Designing a nanobody against a HicA family toxin

The binder covers a mixed surface on its target, a bacterial addiction module toxin of the HicA family. The patch joins the toxin's N-terminal loop to helical residues near its C-terminus, with proline, leucine and alanine side chains bordered by an arginine and an aspartate.

Target sequence: MTQLPLLSGREIIKTLARAGYYEVRQRGSHIRLRHKTRRPVTVPNYPTVSRGLLSKILRETEITVAEFADLL

Starting nanobody (VHH): EVQLVESGGGVVQPGRSLRLSCAASGFTFSSYAMHWVRQAPGKGLEWIGNIYRRGATNYNPSLKSLVTISRDDSTNTLYLQMNSLRAEDTAIYYCARGRERYSSNMDDLAYWGKGTLVTVSS

Predicted starting complex, target first:
């Protein structure tokens, strides 16, 4: 597995929804997501989310890069 | 055996559009990220972009406004739409697949087509 993609916040939220996350609230550009068994996470709904921020989101959710990529 | 066959190349006038196709066989196309790469005469390989199995795309920033990648899993075909072609877009265009299903950049590409030549010339 190599470099993470550059994705919009909307694409990240859609992909996390395929992993069982769901939106519980939005405050400004930030969307809070929950999961039945995984840690909640906040995703900024930016046109482009940095690779570093995506990496942080994946660490918080405990979703591997490979698992996330399979859902894209 | 994995086979990738590009088509749609040829001579085209500057400013025109062109759509390239890549026919895939020998693997479950719908499970793999797919890529386009080009090589201009005398130059190195330039990654154009990819498309993941569910349709998310990622593009070389220098080409993002000029190209669109799509796929049709029912026909096992990858497409590259190119617009407003310029002489510098003259190149051999390759489709490629990584070793893994989720390949995200050129370093991961293991299977390549023979390429299709696009010449942009008046």
């Amino acid at each position: 597995m190599t470099q993470l993609p550059l994705l919009s916040g909307r694409e990240i939220i859609k992909t996390l929804a395929r992993a069982g996350y769901y939106e519980v609230r939005q405050r400004g550009s930030h969307i809070r997501l929950r999961h039945k068994t995984r840690r909640p996470v906040t995703v900024p709904n930016y046109p482009t989310v940095s690779r570093g921020l995506l990496s942080k989101i994946l660490r918080e959710t405990e979703i591997t890069v490979a698992e996330f990529a399979d859902l894209l | 055996e994995v086979q990738l066959v590009e088509s749609g190349g040829g001579v085209v006038q500057p400013g025109r559009s062109l759509r390239l196709s890549c026919a895939a066989s020998g693997f479950t196309f719908s499970s793999y990220a797919m890529h386009w790469v080009r090589q201009a005469p005398g130059k190195g390989l330039e990654w154009i972009g990819n498309i993941y199995r569910r349709g998310a795309t990622n593009y070389n920033p220098s080409l993002k406004s000029l190209v669109t990648i799509s796929r049709d899993d029912s026909t096992n075909t990858l497409y590259l739409q190119m617009n407003s072609l310029r002489a510098e877009d003259t190149a051999i265009y390759y489709c490629a697949r990584g070793r893994e299903r989720y390949s995200s950049n050129m370093d991961d590409l293991a299977y390549w087509g023979k390429g299709t030549l696009v010449t942009v010339s008046s």

All structures and binding outcomes here are computed, not measured. Residues are numbered sequentially along each chain, not by an antibody scheme. Each candidate is built on and compared with the working design, the best so far.

Candidate 1. Does Arg54Trp do anything to binding at all? Prediction: Yes, it weakens it greatly. In the binder's CDR2, Arg54 rests against target Arg18, Leu71 and Leu72. Tryptophan removes the like charge near Arg18, yet the variant has no reliable pose, so its bulky ring may fit poorly with these binder neighbours. The change is dropped.

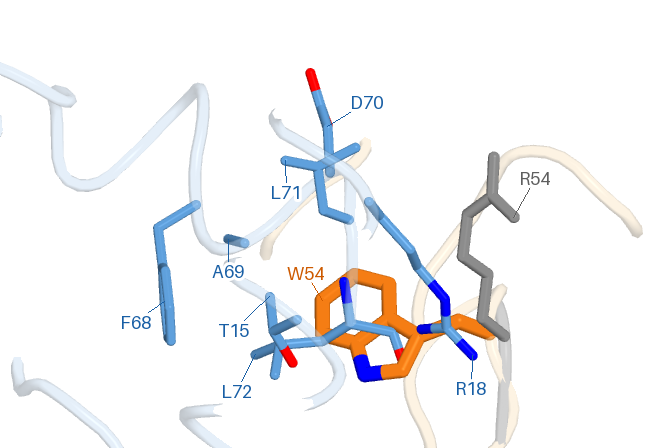
Arg54Trp laid onto the earlier pose, with the old side chain gray, the new one orange and target residues, including Arg18, Leu71 and Leu72, blue. Throughout, dashed lines are the polar contacts of just the one model drawn; the description keeps to bonds found in a majority of the models.

Candidate 2. Does Ser104Pro hurt binding? Prediction: Yes, it hurts. Ser104 in CDR3 hydrogen-bonds to target Thr2 and the backbone of Gln3. Proline lacks a hydroxyl and constrains the loop, either of which could explain why no dependable complex emerges. Serine stays.

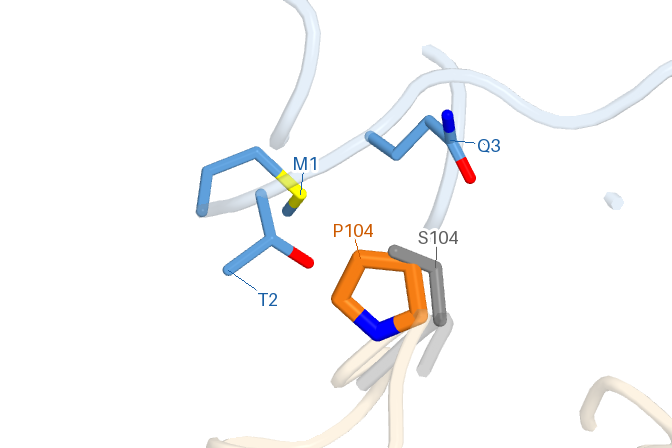
Ser104Pro on the earlier pose, beside target Met1, Thr2 and Gln3.

Candidate 3. Is the Tyr52Met variant worse at binding than the working design? Prediction: Yes, far worse. Tyr52 in CDR2 lies against target Pro5 and Leu72. With methionine the binder's placement is uncertain, suggesting that a flexible hydrophobic chain cannot stand in for the flat ring. Tyrosine is kept.

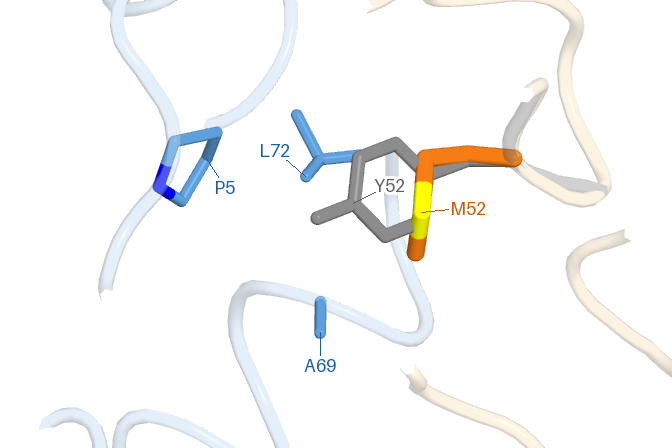
Tyr52Met on the earlier pose, near target Pro5, Ala69 and Leu72.

Candidate 4. Would swapping the working design for the Tyr52Asp variant improve binding? Prediction: No, it is a large setback. Aspartate replaces the ring with a short, charged group, probably a poor partner for the target's nonpolar Pro5 and Leu72 side chains. No convincing pose results, and tyrosine stays.

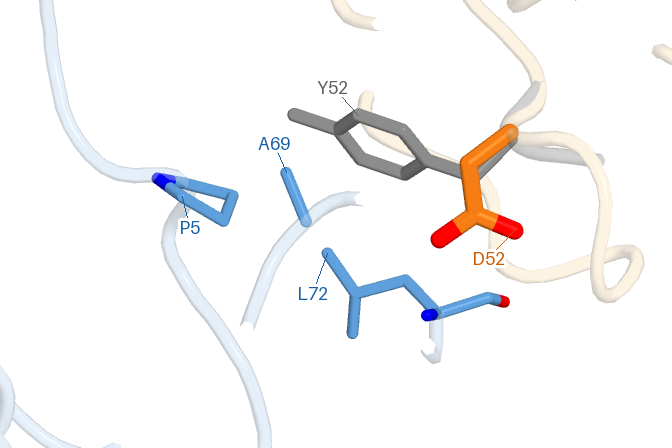
Tyr52Asp on the earlier pose, near target Pro5, Ala69 and Leu72.

Candidate 5. Is Tyr102Met a gain, a loss or neutral for binding? Prediction: Loss. Tyr102 in CDR3 contacts target Met1, Ala66 and Ala69, spanning both ends of the toxin chain. Methionine may bridge them less well, though the variant's pose is too uncertain to tell. The change is set aside.

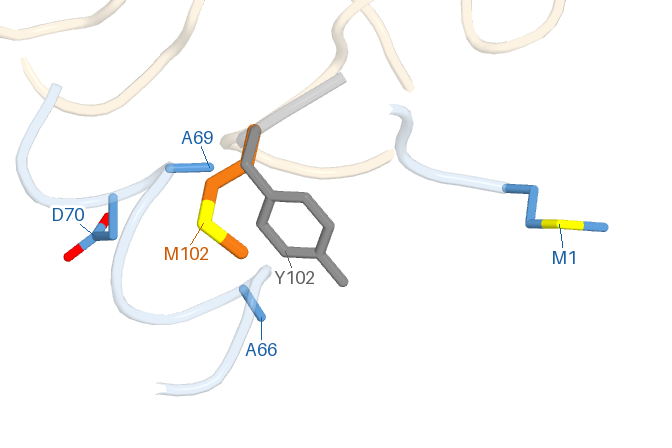
Tyr102Met with target Met1, Ala66, Ala69 and Asp70.

Candidate 6. Does Tyr52Phe + Arg54Gln + Asp108Thr affect binding at all? Prediction: Yes, it weakens it sharply. The binder gives up the hydroxyl at 52, the charge at 54 and the CDR3 aspartate that hydrogen-bonds to target Thr2. With no trustworthy pose, the blame cannot be assigned to any one change. None is kept.

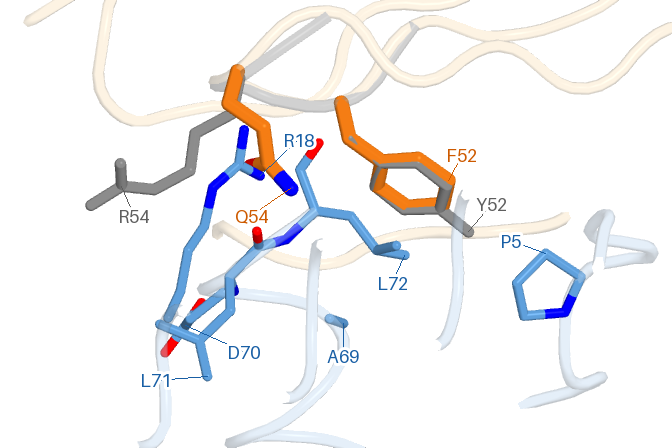
Tyr52Phe + Arg54Gln on the earlier pose, with target Pro5, Arg18, Leu71 and Leu72.

Candidate 7. Does Ala56Val + Ser104Gln + Asn105Tyr hurt binding? Prediction: No, binding is essentially unchanged. In CDR2, Val56 still touches target Leu72 but lacks alanine's backbone hydrogen bond to it. In CDR3, Gln104 and Tyr105 trade hydrogen bonds to target Thr2 for packing against Thr2 and Gln3, while the bond to the Gln3 backbone survives. The binder shifts, and its Arg54 leaves target Leu71. Gains and losses appear to cancel, so the working design stands.

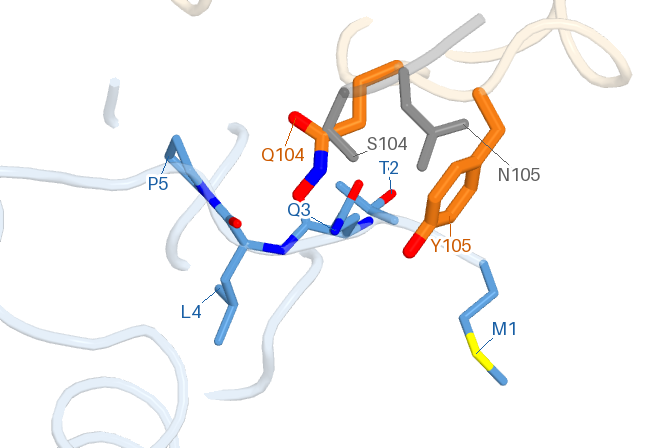
Ser104Gln + Asn105Tyr beside target residues Met1 through Pro5.

Candidate 8. Is the Ser104Pro + Asn105Asp + Met106Leu variant worse at binding than the working design? Prediction: Yes, it is worse. Binder Ser104 and Asn105 both hydrogen-bond to target Thr2, whereas Met106 has no consistent partner. The variant cannot be placed reliably. Proline alone is already unfavourable and may be enough to explain this. All three changes are discarded.

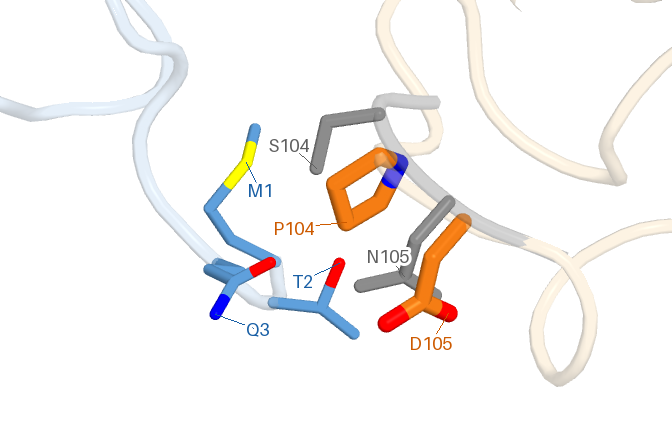
Ser104Pro + Asn105Asp on the earlier pose, beside target Met1, Thr2 and Gln3.

Candidate 9. Would adopting Arg53Lys + Arg54Trp + Ala56Phe improve binding? Prediction: Yes, it is an improvement. Binder Lys53 forms a salt bridge with target Asp70, where arginine bonds to the backbone. Trp54 keeps the packing against target Arg18, Leu71 and Leu72 without the like charge. Phe56 retains the backbone bond to target Leu72 and reaches further, onto Pro5, Leu7 and Glu11. Since Arg54Trp fares badly alone, its effect seems to depend on its neighbours, and no single change earns the credit. This becomes the working design.

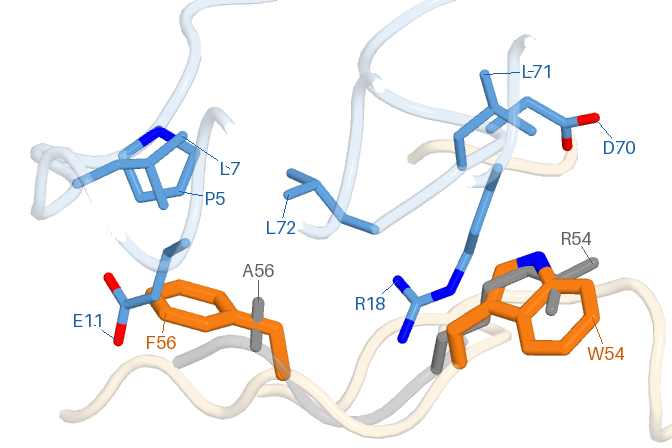
Arg54Trp + Ala56Phe with target Pro5, Leu7, Glu11, Arg18, Leu71 and Leu72.

Candidate 10. Is Asp108Glu a gain, a loss or neutral for binding? Prediction: A large loss. Binder Asp108 has no persistent target contact in this working design, yet lengthening it by one methylene leaves no credible pose. The contacts do not explain the result. Aspartate is retained.

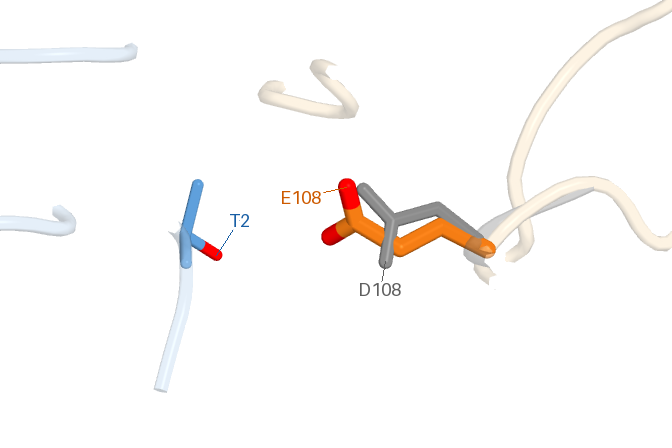
Asp108Glu on the earlier pose, with target Thr2.

Candidate 11. Does Ala33Ile do anything to binding? Prediction: Yes, it strengthens it. Neither residue at this CDR1 position makes lasting contact with the target. Elsewhere, binder Trp54 gains a hydrogen bond to the backbone of target Asp70, while binder Lys53 loses its salt bridge there. The larger side chain may act indirectly, by adjusting neighbouring loops. Ile33 is carried forward.

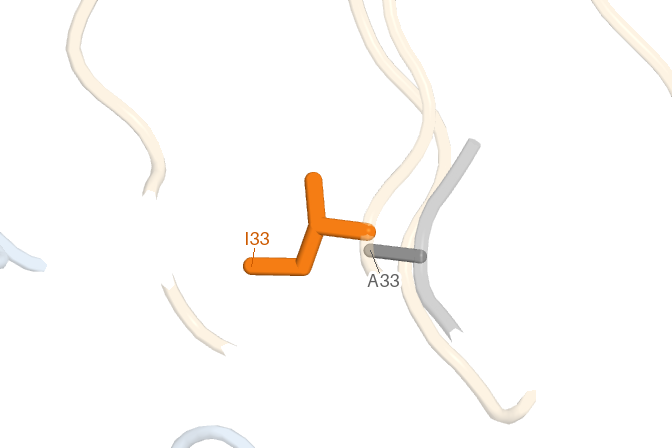
Ala33Ile, with no target residue close enough to draw.

Candidate 12. Does Asn58Leu hurt binding? Prediction: No, it stays about the same. Both side chains at this CDR2 position lean on target Pro5, so extra hydrophobicity seems to add little here. Asparagine remains.

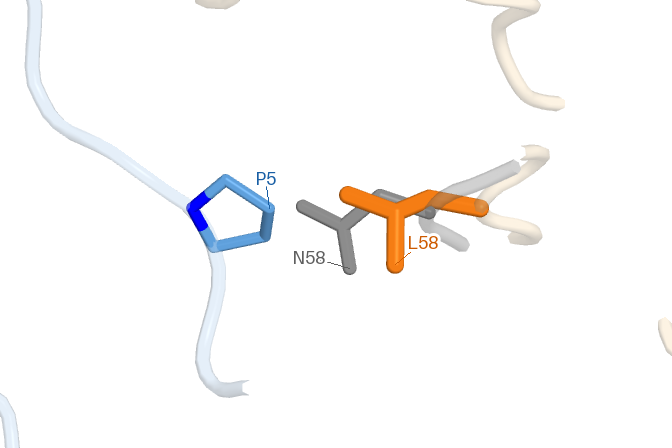
Asn58Leu beside target Pro5.

Candidate 13. Does the Trp54Ile + Arg101Tyr + Asn105Leu variant bind worse than the working design? Prediction: Yes, much worse. The pose changes, and binder residue 54 leaves target Arg18, Asp70 and Leu71 for Glu11, Lys14 and Thr15, keeping Leu72. In CDR3, Arg101's salt bridge to target Asp70 gives way to a tyrosine that only grazes Ala69 and Asp70, and residue 105 loses its faint contact with target Met1. Binder Lys53 picks up target Asp70 and Leu72 but nears the like-charged Arg18, while binder Tyr52, Phe56 and Tyr102 all lose interactions. The missing ring and salt bridge are plausible causes, but neither is isolated. Nothing is kept.

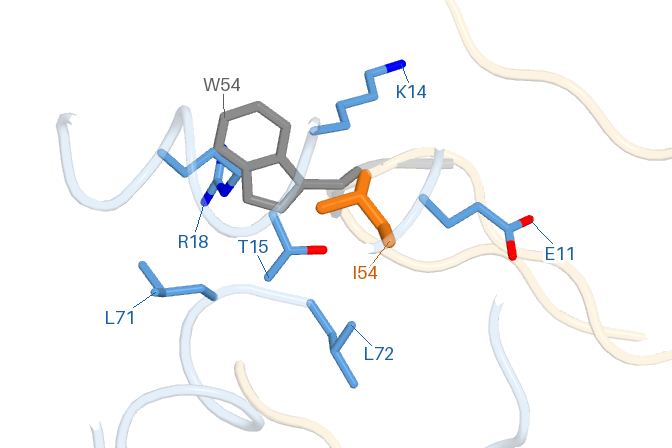
Trp54Ile with the old binder laid onto the new pose, near target Glu11, Lys14, Thr15, Arg18 and Leu72.

Candidate 14. Would making Asp108Glu in the present working design improve binding? Prediction: Yes, it is an improvement. Here binder Asp108 hydrogen-bonds to the backbone of target Met1, whereas glutamate has no regular target contact, so the contacts do not account for the gain. The backgrounds of this candidate and candidate 10 differ only by Ala33Ile, suggesting that binder positions 33 and 108 are coupled. Glu108 joins the working design.

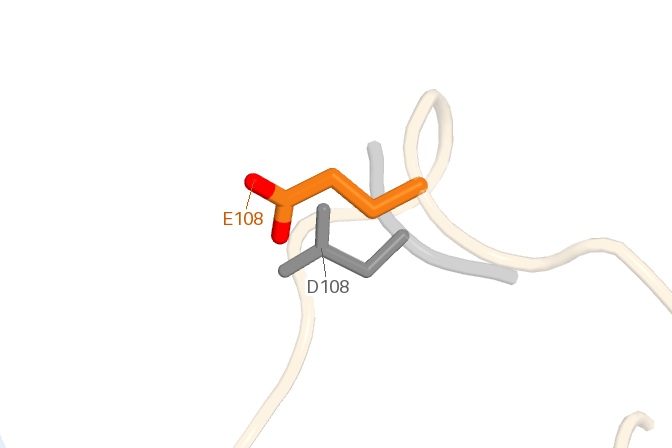
Asp108Glu with the old binder laid onto the new pose and no target residue near enough to draw.

Candidate 15. Is Tyr102Phe a gain, a loss or neutral for binding? Prediction: A large loss. Binder Tyr102 now sits against target Gln3 and Ala69. Phenylalanine keeps the ring but yields no settled pose. The hydroxyl, which methionine also lacks, appears to matter, although the contacts do not show why. Tyrosine stays.

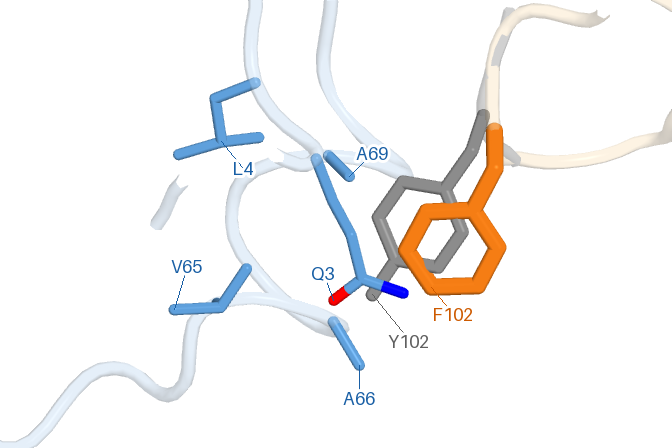
Tyr102Phe on the earlier pose, near target Gln3, Ala66 and Ala69.

Candidate 16. Does Lys53Arg + Trp54Arg + Ser104Pro alter binding at all? Prediction: Yes, it weakens it. Binder residue 53 exchanges its salt bridge with target Asp70, present again in the working design, for a bond to that residue's backbone. Arg54 keeps tryptophan's packing partners but loses hydrogen bonds to target Asp70 and Leu72 and returns a positive charge beside Arg18. Neither serine nor proline at 104 holds the target. As the pose moves, binder Arg99 takes over Arg101's salt bridge to Asp70 and meets target Ala66, and the backbone of binder Tyr102 bonds to Asp70. These additions apparently fail to compensate, and the changes are dropped together.

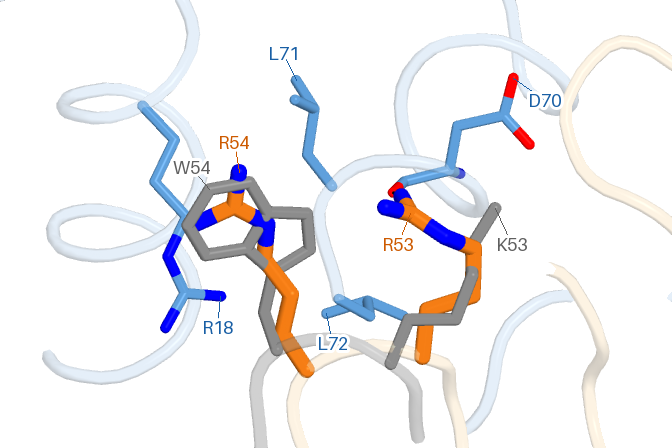
Lys53Arg + Trp54Arg with target Arg18, Asp70, Leu71 and Leu72.

The best design overall is candidate 14, carrying Ala33Ile + Arg53Lys + Arg54Trp + Ala56Phe + Asp108Glu. It is predicted to bind far better than the start, with a confidently modelled interface.

Final sequence: EVQLVESGGGVVQPGRSLRLSCAASGFTFSSYIMHWVRQAPGKGLEWIGNIYKWGFTNYNPSLKSLVTISRDDSTNTLYLQMNSLRAEDTAIYYCARGRERYSSNMDELAYWGKGTLVTVSS

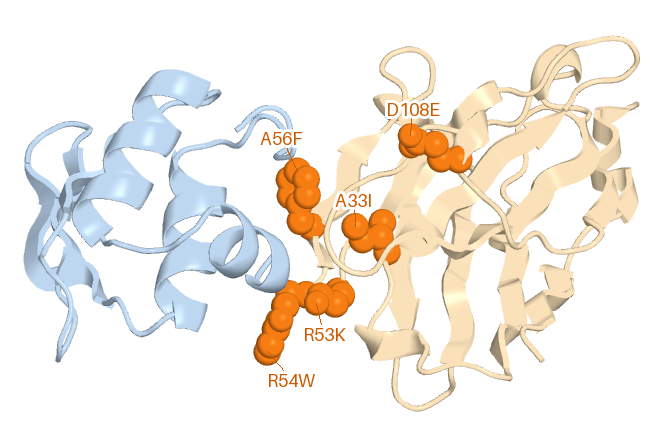
The whole final complex, with the target pale blue, the binder pale orange and the side chains that differ from the start as orange spheres.

Against this target, the predictions favor an aromatic CDR2 gathered around the toxin's Leu72. Binder Tyr52 also covers target Pro5, Trp54 covers Arg18 and Leu71, and Phe56 extends over Pro5, Leu7 and Glu11. Tryptophan is favored in the company of Lys53 and Phe56, but not as a lone change. The preferred design meets target Asp70 with positive side chains, binder Lys53 and Arg101, and keeps Tyr102 against target Gln3 and Ala69. Away from direct contact, the predictions favor isoleucine at binder position 33, and glutamate at 108 only once that isoleucine is present.

They argue against methionine or aspartate at binder position 52, methionine or phenylalanine at 102, and proline at 104, at least where serine bonds to the target. Combinations that remove Trp54 along with either positive partner of Asp70 also fare poorly, while leucine at 58 brings no predicted benefit. Because the same change can help or harm depending on the rest of the binder, each is best judged in the design that will carry it.